# A nanobody against a Pediococcus acetyltransferase

The target was an acetyltransferase family protein from Pediococcus claussenii, possibly a single domain of it. Its binding site combined helical surfaces, strands carrying both acidic and basic side chains, and neighbouring loops.

Target sequence: MEKQTILAEKQIIKTKRLLLRPVRLDDAKDMYEYTSNPDVVRYTTMTTATSVKQTYDGIAEFFIANPVGKWGIESLAEERLIGTIDLRLDSNNNAAEIGYALNEKFWGNGFMPEAASVVLKLGFEELKLHRIYAVHDIDNPNSGRVMKKIGMQKEGVLREAAYIKNRYINHCVHSILSTEYFGKNV

Starting nanobody, numbered sequentially along the chain: QVQLVESGGGLVQPGGSLRLSCAASGSTFGIYLMGWYRQAPGEQRESVASMTSDGRTNYADSVKGRFTISRDNAKNTVALQMNSLKPEDTAVYYCHAIYSFLGFSRDYWGQGTQVTVSS

This is the structural model for those sequences.
Amino acid sequence: MEKQTILAEKQIIKTKRLLLRPVRLDDAKDMYEYTSNPDVVRYTTMTTATSVKQTYDGIAEFFIANPVGKWGIESLAEERLIGTIDLRLDSNNNAAEIGYALNEKFWGNGFMPEAASVVLKLGFEELKLHRIYAVHDIDNPNSGRVMKKIGMQKEGVLREAAYIKNRYINHCVHSILSTEYFGKNV
Amino acid sequence: QVQLVESGGGLVQPGGSLRLSCAASGSTFGIYLMGWYRQAPGEQRESVASMTSDGRTNYADSVKGRFTISRDNAKNTVALQMNSLKPEDTAVYYCHAIYSFLGFSRDYWGQGTQVTVSS
Repeated sequence: MEKQTILAEKQIIKTKRLLLRPVRLDDAKDMYEYTSNPDVVRYTTMTTATSVKQTYDGIAEFFIANPVGKWGIESLAEERLIGTIDLRLDSNNNAAEIGYALNEKFWGNGFMPEAASVVLKLGFEELKLHRIYAVHDIDNPNSGRVMKKIGMQKEGVLREAAYIKNRYINHCVHSILSTEYFGKNV
Repeated sequence: QVQLVESGGGLVQPGGSLRLSCAASGSTFGIYLMGWYRQAPGEQRESVASMTSDGRTNYADSVKGRFTISRDNAKNTVALQMNSLKPEDTAVYYCHAIYSFLGFSRDYWGQGTQVTVSS
């Protein structure tokens, strides 16, 4: 079965506290809480949003138009969107890149490690990927902590690998191999 | 989809001025990173100037002090004022936009407008 088909079929994933589901246009208000927060978007190429309309249009362009491998993170307790997580296939190398964003109000509660763990499970157990990796600005300490909590190893630093918001930034790369994932659970 | 349409190119003598304009479509124009690139025959496309949505600018060293990028978010336009033009500024000039959202991005290019600086 093609990996893209499996991803398209896995639109809903439930964890202890979270529902990973397709992002909807009516998520725009909840998402705007963090797309308008400079602390959340500082380490991305994204310009801080100044209207719900901008976030609404972003959902349409990047989540509705191209939904496969992208999940909204809904808090079961609050019954609203608190973030997003995605898995982007690198099919030539039997690998994928994981990415995410989380509303700052929900940082520090283990929500992103919880979401990322079930996405790793999908990637290794159902997609049969060899490698899953994450790339983040080395100056973003929260991304490194999430990657460590889900069992990733730091591979290194790509010096001045991106030009973002008028500066060259260093990318830190973390990864986990299938043998590490399955050996950890033996 | 975003469409970008450039205008204002033409033939000018050394030391002259031109103003390029780029009209952009889309309700999210205010969040675009806008820029101008140029490509002379047989050369690679190079960045000339860029402006973030909040007004921060960057210029290539070869045009700094001579070119000024500006944008009007209400009209969805970006402009490049080119002063003190030199023959080496001869190129096709392209408008460029990057639309970024939560770690995803898409870039858009205009068709280009020719600028020729010759005596």

All structures and binding changes described here came from computational prediction, with no laboratory measurement. Each variant was built on, and compared with, the parent sequence, meaning the best design up to that point. Replacements always refer to the nanobody.

## CDR1 and the tip of CDR3

The starting CDR3 set F101, L102 and F104 against a largely hydrophobic target surface that included M31, M46, F62 and F63. CDR1 lay beside the target's Q54 and D57.

S27N+Y99W left predicted affinity about the same. The asparagine kept the serine's hydrogen bond to target D57. In CDR3, the tryptophan packed on target E61 and F62 as the tyrosine had, but exchanged a hydrogen bond to the G58 backbone for packing. Neither replacement was kept.

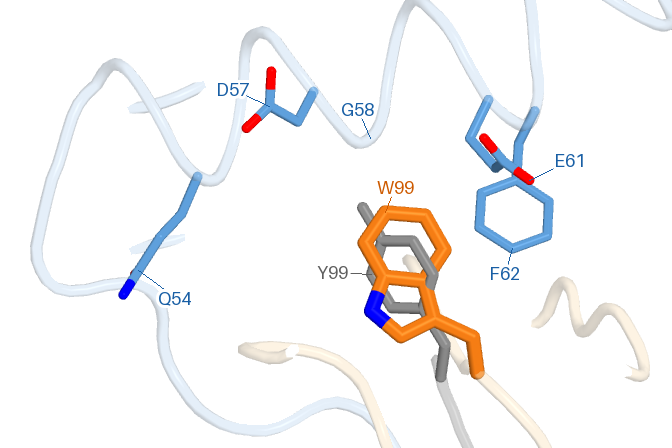
Y99W near target G58, E61 and F62, with the old side chain in gray, the new one in orange and target residues in blue. These views use one predicted model apiece and draw its polar contacts as dashes; the discussion ignores those that don't recur across predictions.

With L102R, predicted affinity fell sharply, and the complex could no longer be modelled with confidence. The leucine had rested against target M31, Y34, T35, M46 and F63, where a long, charged side chain would probably be costly to bury.

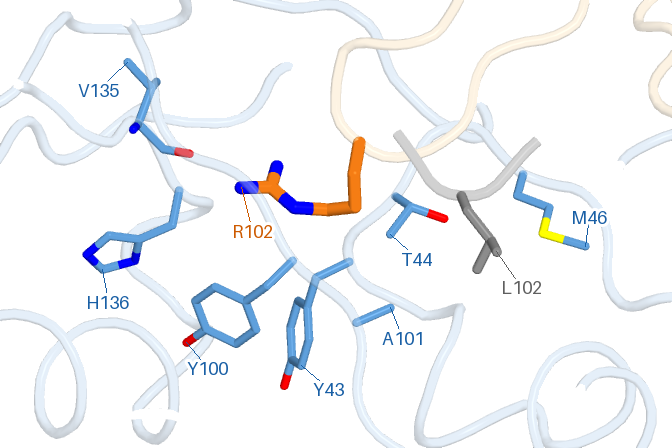
L102R superimposed on the earlier design's pose, near target T44, M46, Y100 and A101.

F29Y+G30S came out ahead in the prediction. Neither CDR1 position had previously held a steady contact. Now the tyrosine packed on target T47, A49 and Q54, while the serine hydrogen-bonded to the T47 backbone. Together they probably secured CDR1 against this target loop, although their shares could not be separated. Both entered the parent sequence.

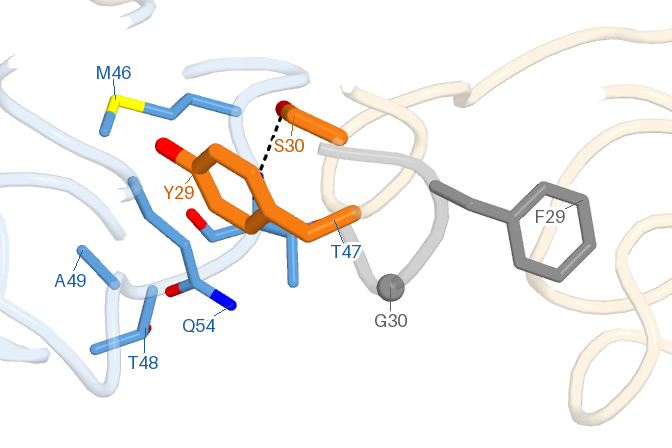
F29Y+G30S beside target T47, A49 and Q54.

S27M was predicted to weaken binding. The serine had packed against target D57 and hydrogen-bonded to it, whereas methionine found no steady partner, and the nanobody's S30 also lost its bond to target T47. A long nonpolar side chain seemed poorly suited to this acidic spot.

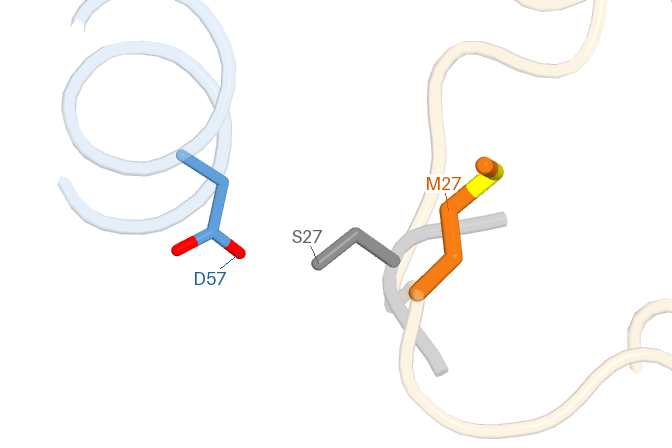
S27M next to target D57.

## The strands and the T47 loop

G103R raised predicted affinity. The glycine in CDR3 had only grazed target R88. Arginine reached across the strands, forming salt bridges with target D86 and E97 and packing on G99 and Y100, while its backbone hydrogen-bonded to R88. The acidic partners apparently outweighed the nearby positive charge of R88. This replacement was carried forward.

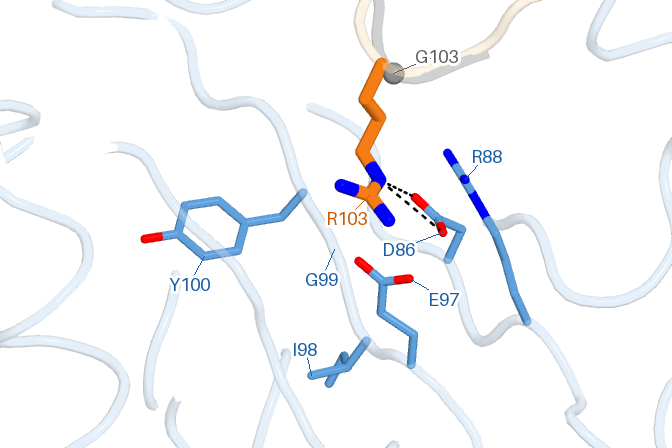
G103R among target D86, R88, E97, G99 and Y100.

For Y29L, predicted affinity was lower. Leucine retained none of the tyrosine's steady packing on target T47, A49 and Q54, and the nanobody's S27 and S30 lost their hydrogen bonds. New contacts arose elsewhere, but the broad ring appeared to seat CDR1 better.

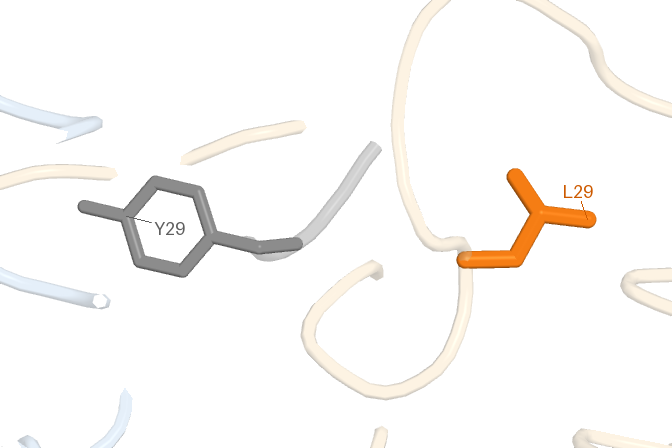
Y29L with the old binder superimposed on the new pose, and no target residue close enough to be drawn.

The modelled interface deteriorated severely with F101Q+R103Y, leaving no reliable placement of the nanobody. The phenylalanine had nestled among target M31, T35, M46, T55, G58, F62 and F63, an unpromising environment for a polar amide. Tyrosine, meanwhile, could not supply the arginine's salt bridges. Either loss, or both, could have been responsible.

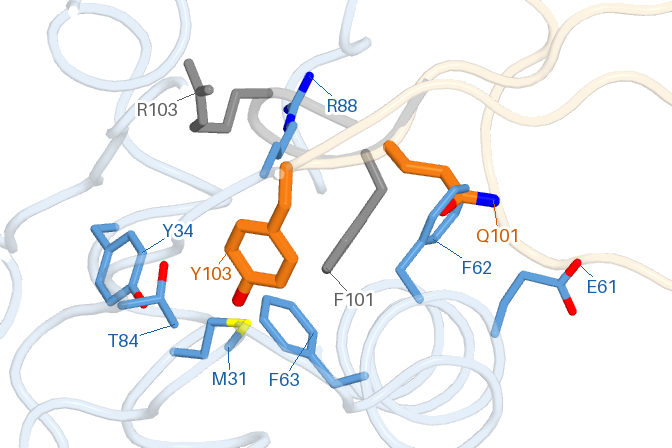
F101Q+R103Y overlaid on the earlier design's pose, near target M31, F62, F63 and R88.

D54S+S100E came out behind in the prediction, although both positions kept their partners. In CDR2, serine hydrogen-bonded to target N166, whose backbone the aspartate had engaged. In CDR3, glutamate preserved the packing and hydrogen bond to target T45. The nanobody's Y29, however, moved off target T47 and A49, so the cost may have been indirect.

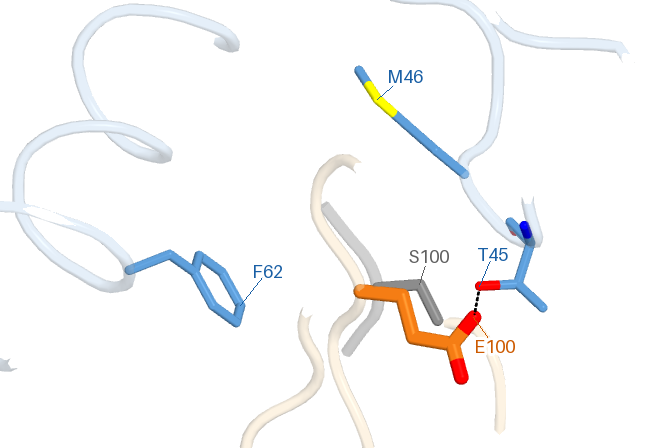
S100E beside target T45, M46 and F62.

## CDR3 between the strands and E61

Predicted affinity fell with R103I. Of the arginine's contacts, isoleucine kept only the packing on target G99. A short hydrocarbon side chain could not pair with target D86 and E97, which probably explained much of the loss, though CDR1 contacts shifted too.

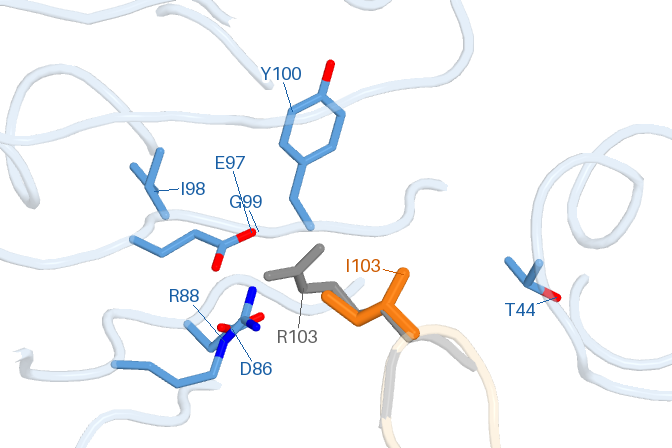
R103I near target D86, R88, E97 and G99.

R106P was predicted to weaken binding drastically, and no dependable model of the complex emerged. The arginine had packed on target E61 and F62 and formed a salt bridge with E61. Proline removed that charge and restricted the backbone, so it may also have distorted CDR3.

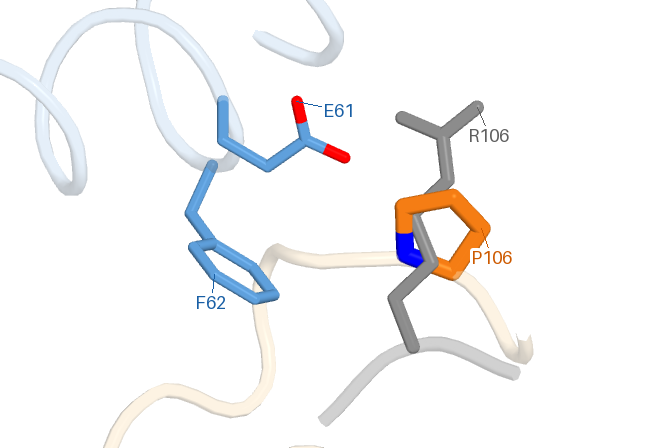
R106P placed on the earlier design's pose, beside target E61 and F62.

R103K lowered predicted affinity. Despite keeping the positive charge, lysine merely brushed target T44, G99, Y100 and V135, with no salt bridge to D86 or E97. Arginine's slightly longer reach and broad guanidinium group were probably what allowed it to engage both acids.

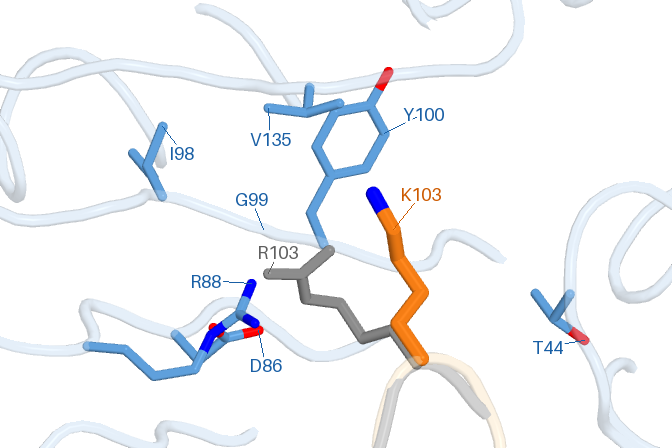
R103K among target T44, D86, G99, Y100 and V135.

## Around the target's F62

Y99G left predicted affinity essentially unchanged. The tyrosine had been packing on target F62, which glycine scarcely touched, while the nanobody's Y29 and S100 picked up hydrogen bonds to the target backbone. The ring at position 99 therefore seemed dispensable, but the parent sequence was retained.

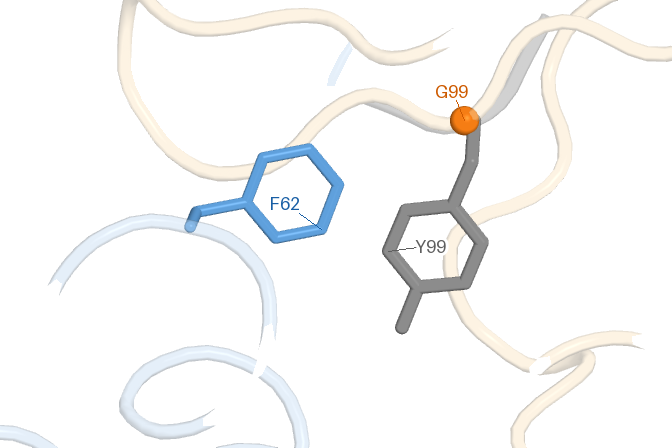
Y99G next to target F62.

With Y99F+F101Y, the modelled interface deteriorated. Phenylalanine at 99 made only glancing contact with target F62. Tyrosine at 101 kept most of the original packing but lost target T35, and the nanobody's Y29 left the target's T47 loop. Since removing the ring at 99 had been tolerated, the added hydroxyl in the hydrophobic pocket was the likelier cause, though it was not tested alone.

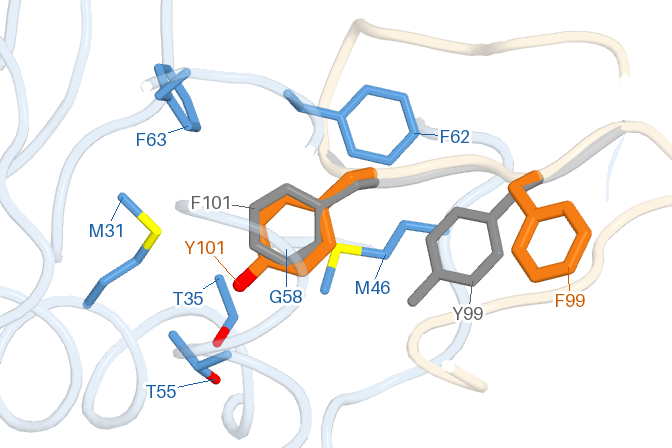
Y99F+F101Y near target M31, T35, M46, F62 and F63.

Y99K was predicted to strengthen binding. Lysine still packed on target F62, and it added packing and a salt bridge with E61. That suggested the position had more to gain from a complementary charge than from aromatic bulk. The nanobody's S27 lost its hydrogen bond to target D57, evidently not an essential one. K99 joined the parent sequence.

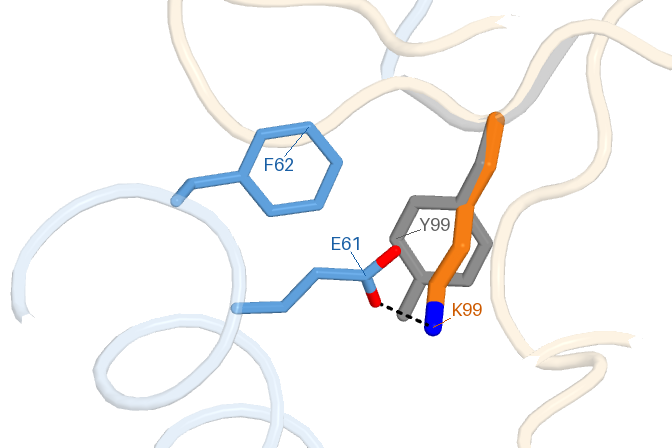
Y99K beside target E61 and F62.

## The hydrophobic pocket and its rim

S27T+L102M came out behind in the prediction. Threonine had no steady contact, but the serine had by then only skimmed target D57. Methionine kept target Y34, T35 and M46 while trading F63 for V41, and the nanobody's Y29 and S30 lost their hydrogen bonds to the target's T47 backbone. A looser CDR1 and a poorer pocket fit were both plausible causes.

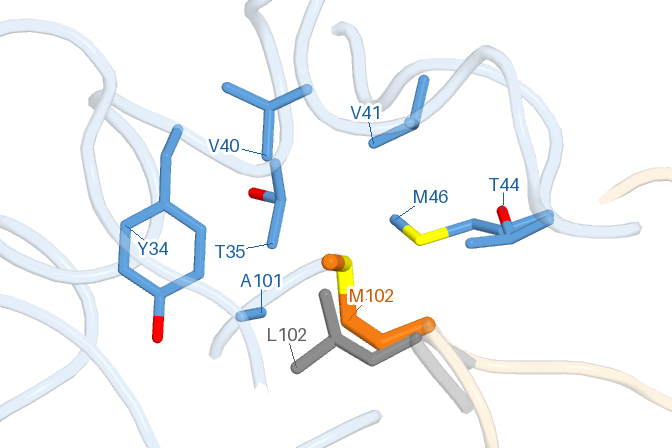
L102M near target Y34, T35, V41 and M46.

Predicted affinity was lower for Y32R+L102Y. Arginine in CDR1 still packed on target T45 but lacked the tyrosine's hydrogen bond to the Y163 backbone. At 102, tyrosine gave up the leucine's partners, instead packing on target Y100 and A101 and hydrogen-bonding to their backbone. The ring may have been too large for the leucine's niche, although either replacement could have contributed.

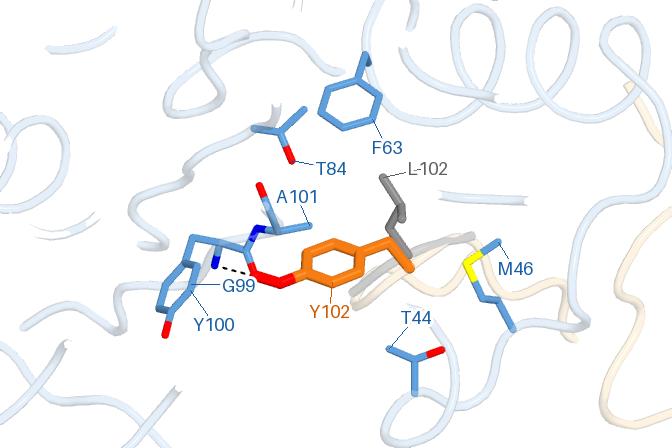
L102Y among target M46, F63, Y100 and A101.

D54I+R106Y reduced predicted affinity. Isoleucine packed on target K165 and N166 but could not make the aspartate's hydrogen bonds to their backbone. Tyrosine stayed on target F62 and hydrogen-bonded to N66 and K70, at the price of the E61 salt bridge. The new contacts apparently did not make up for the combined polar losses.

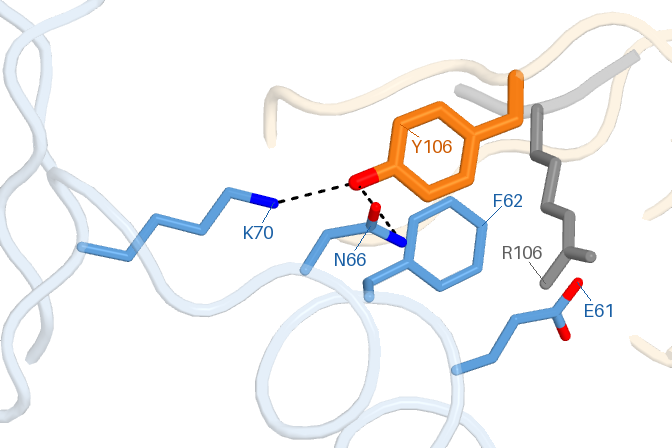
R106Y near target E61, F62, N66 and K70.

With S100T, predicted affinity held about level. Threonine kept the serine's packing and hydrogen bond to target T45 and added a bond to its backbone. That gain may have been offset by the nanobody's R106 losing its salt bridge to target E61. The serine stayed.

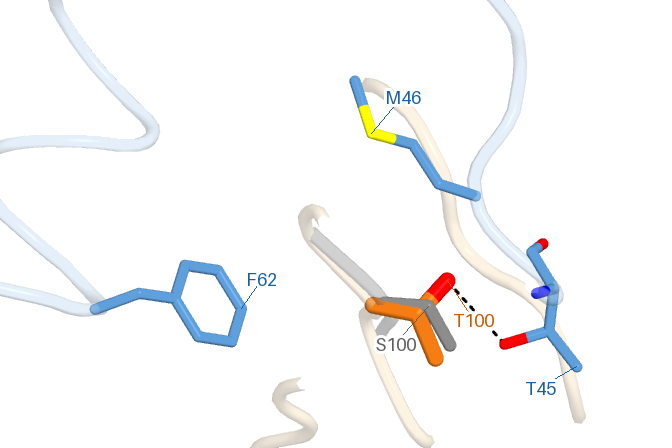
S100T beside target T45, M46 and F62.

## The interface as a whole

The best design carried F29Y+G30S+Y99K+G103R. Its predicted affinity was far higher than that of the starting nanobody, and its interface was modelled with confidence.

Final sequence: QVQLVESGGGLVQPGGSLRLSCAASGSTYSIYLMGWYRQAPGEQRESVASMTSDGRTNYADSVKGRFTISRDNAKNTVALQMNSLKPEDTAVYYCHAIKSFLRFSRDYWGQGTQVTVSS

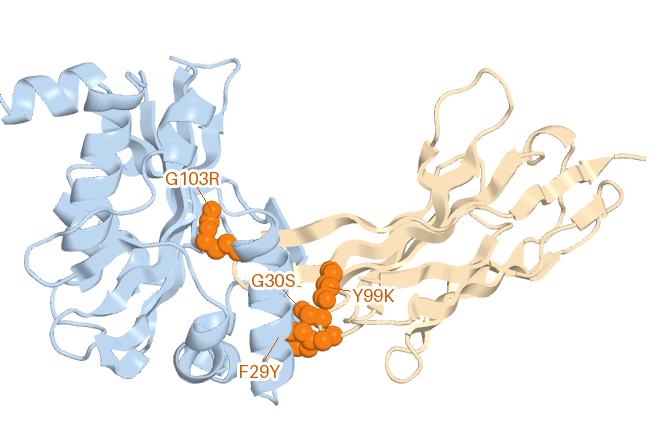
The final complex, with the target in pale blue, the nanobody in pale orange and side chains that differ from the start as orange spheres.

The predictions favored a hydrophobic CDR3 tip flanked by positive charges. The nanobody's F101 and L102 occupied the pocket around target T35, M46 and F63, with F104 packing alongside. Arginine at 103 paired with target D86 and E97, a role that neither lysine nor isoleucine filled, while K99 and R106 both engaged target E61.

Around that core, the predictions favored a ring at nanobody position 29 and serine at 30 against the target's T47 loop, and a small hydroxyl side chain at 100 against target T45. Nanobody Y32 and D54 hydrogen-bonded to the target backbone at Y163, K165 and N166, although their value was never isolated.

The clearest things to avoid, according to the predictions, were arginine at 102 and proline at 106, followed by methionine at 27 and leucine at 29. Adding polarity at 101 also looked unfavorable, though that evidence came only from paired replacements.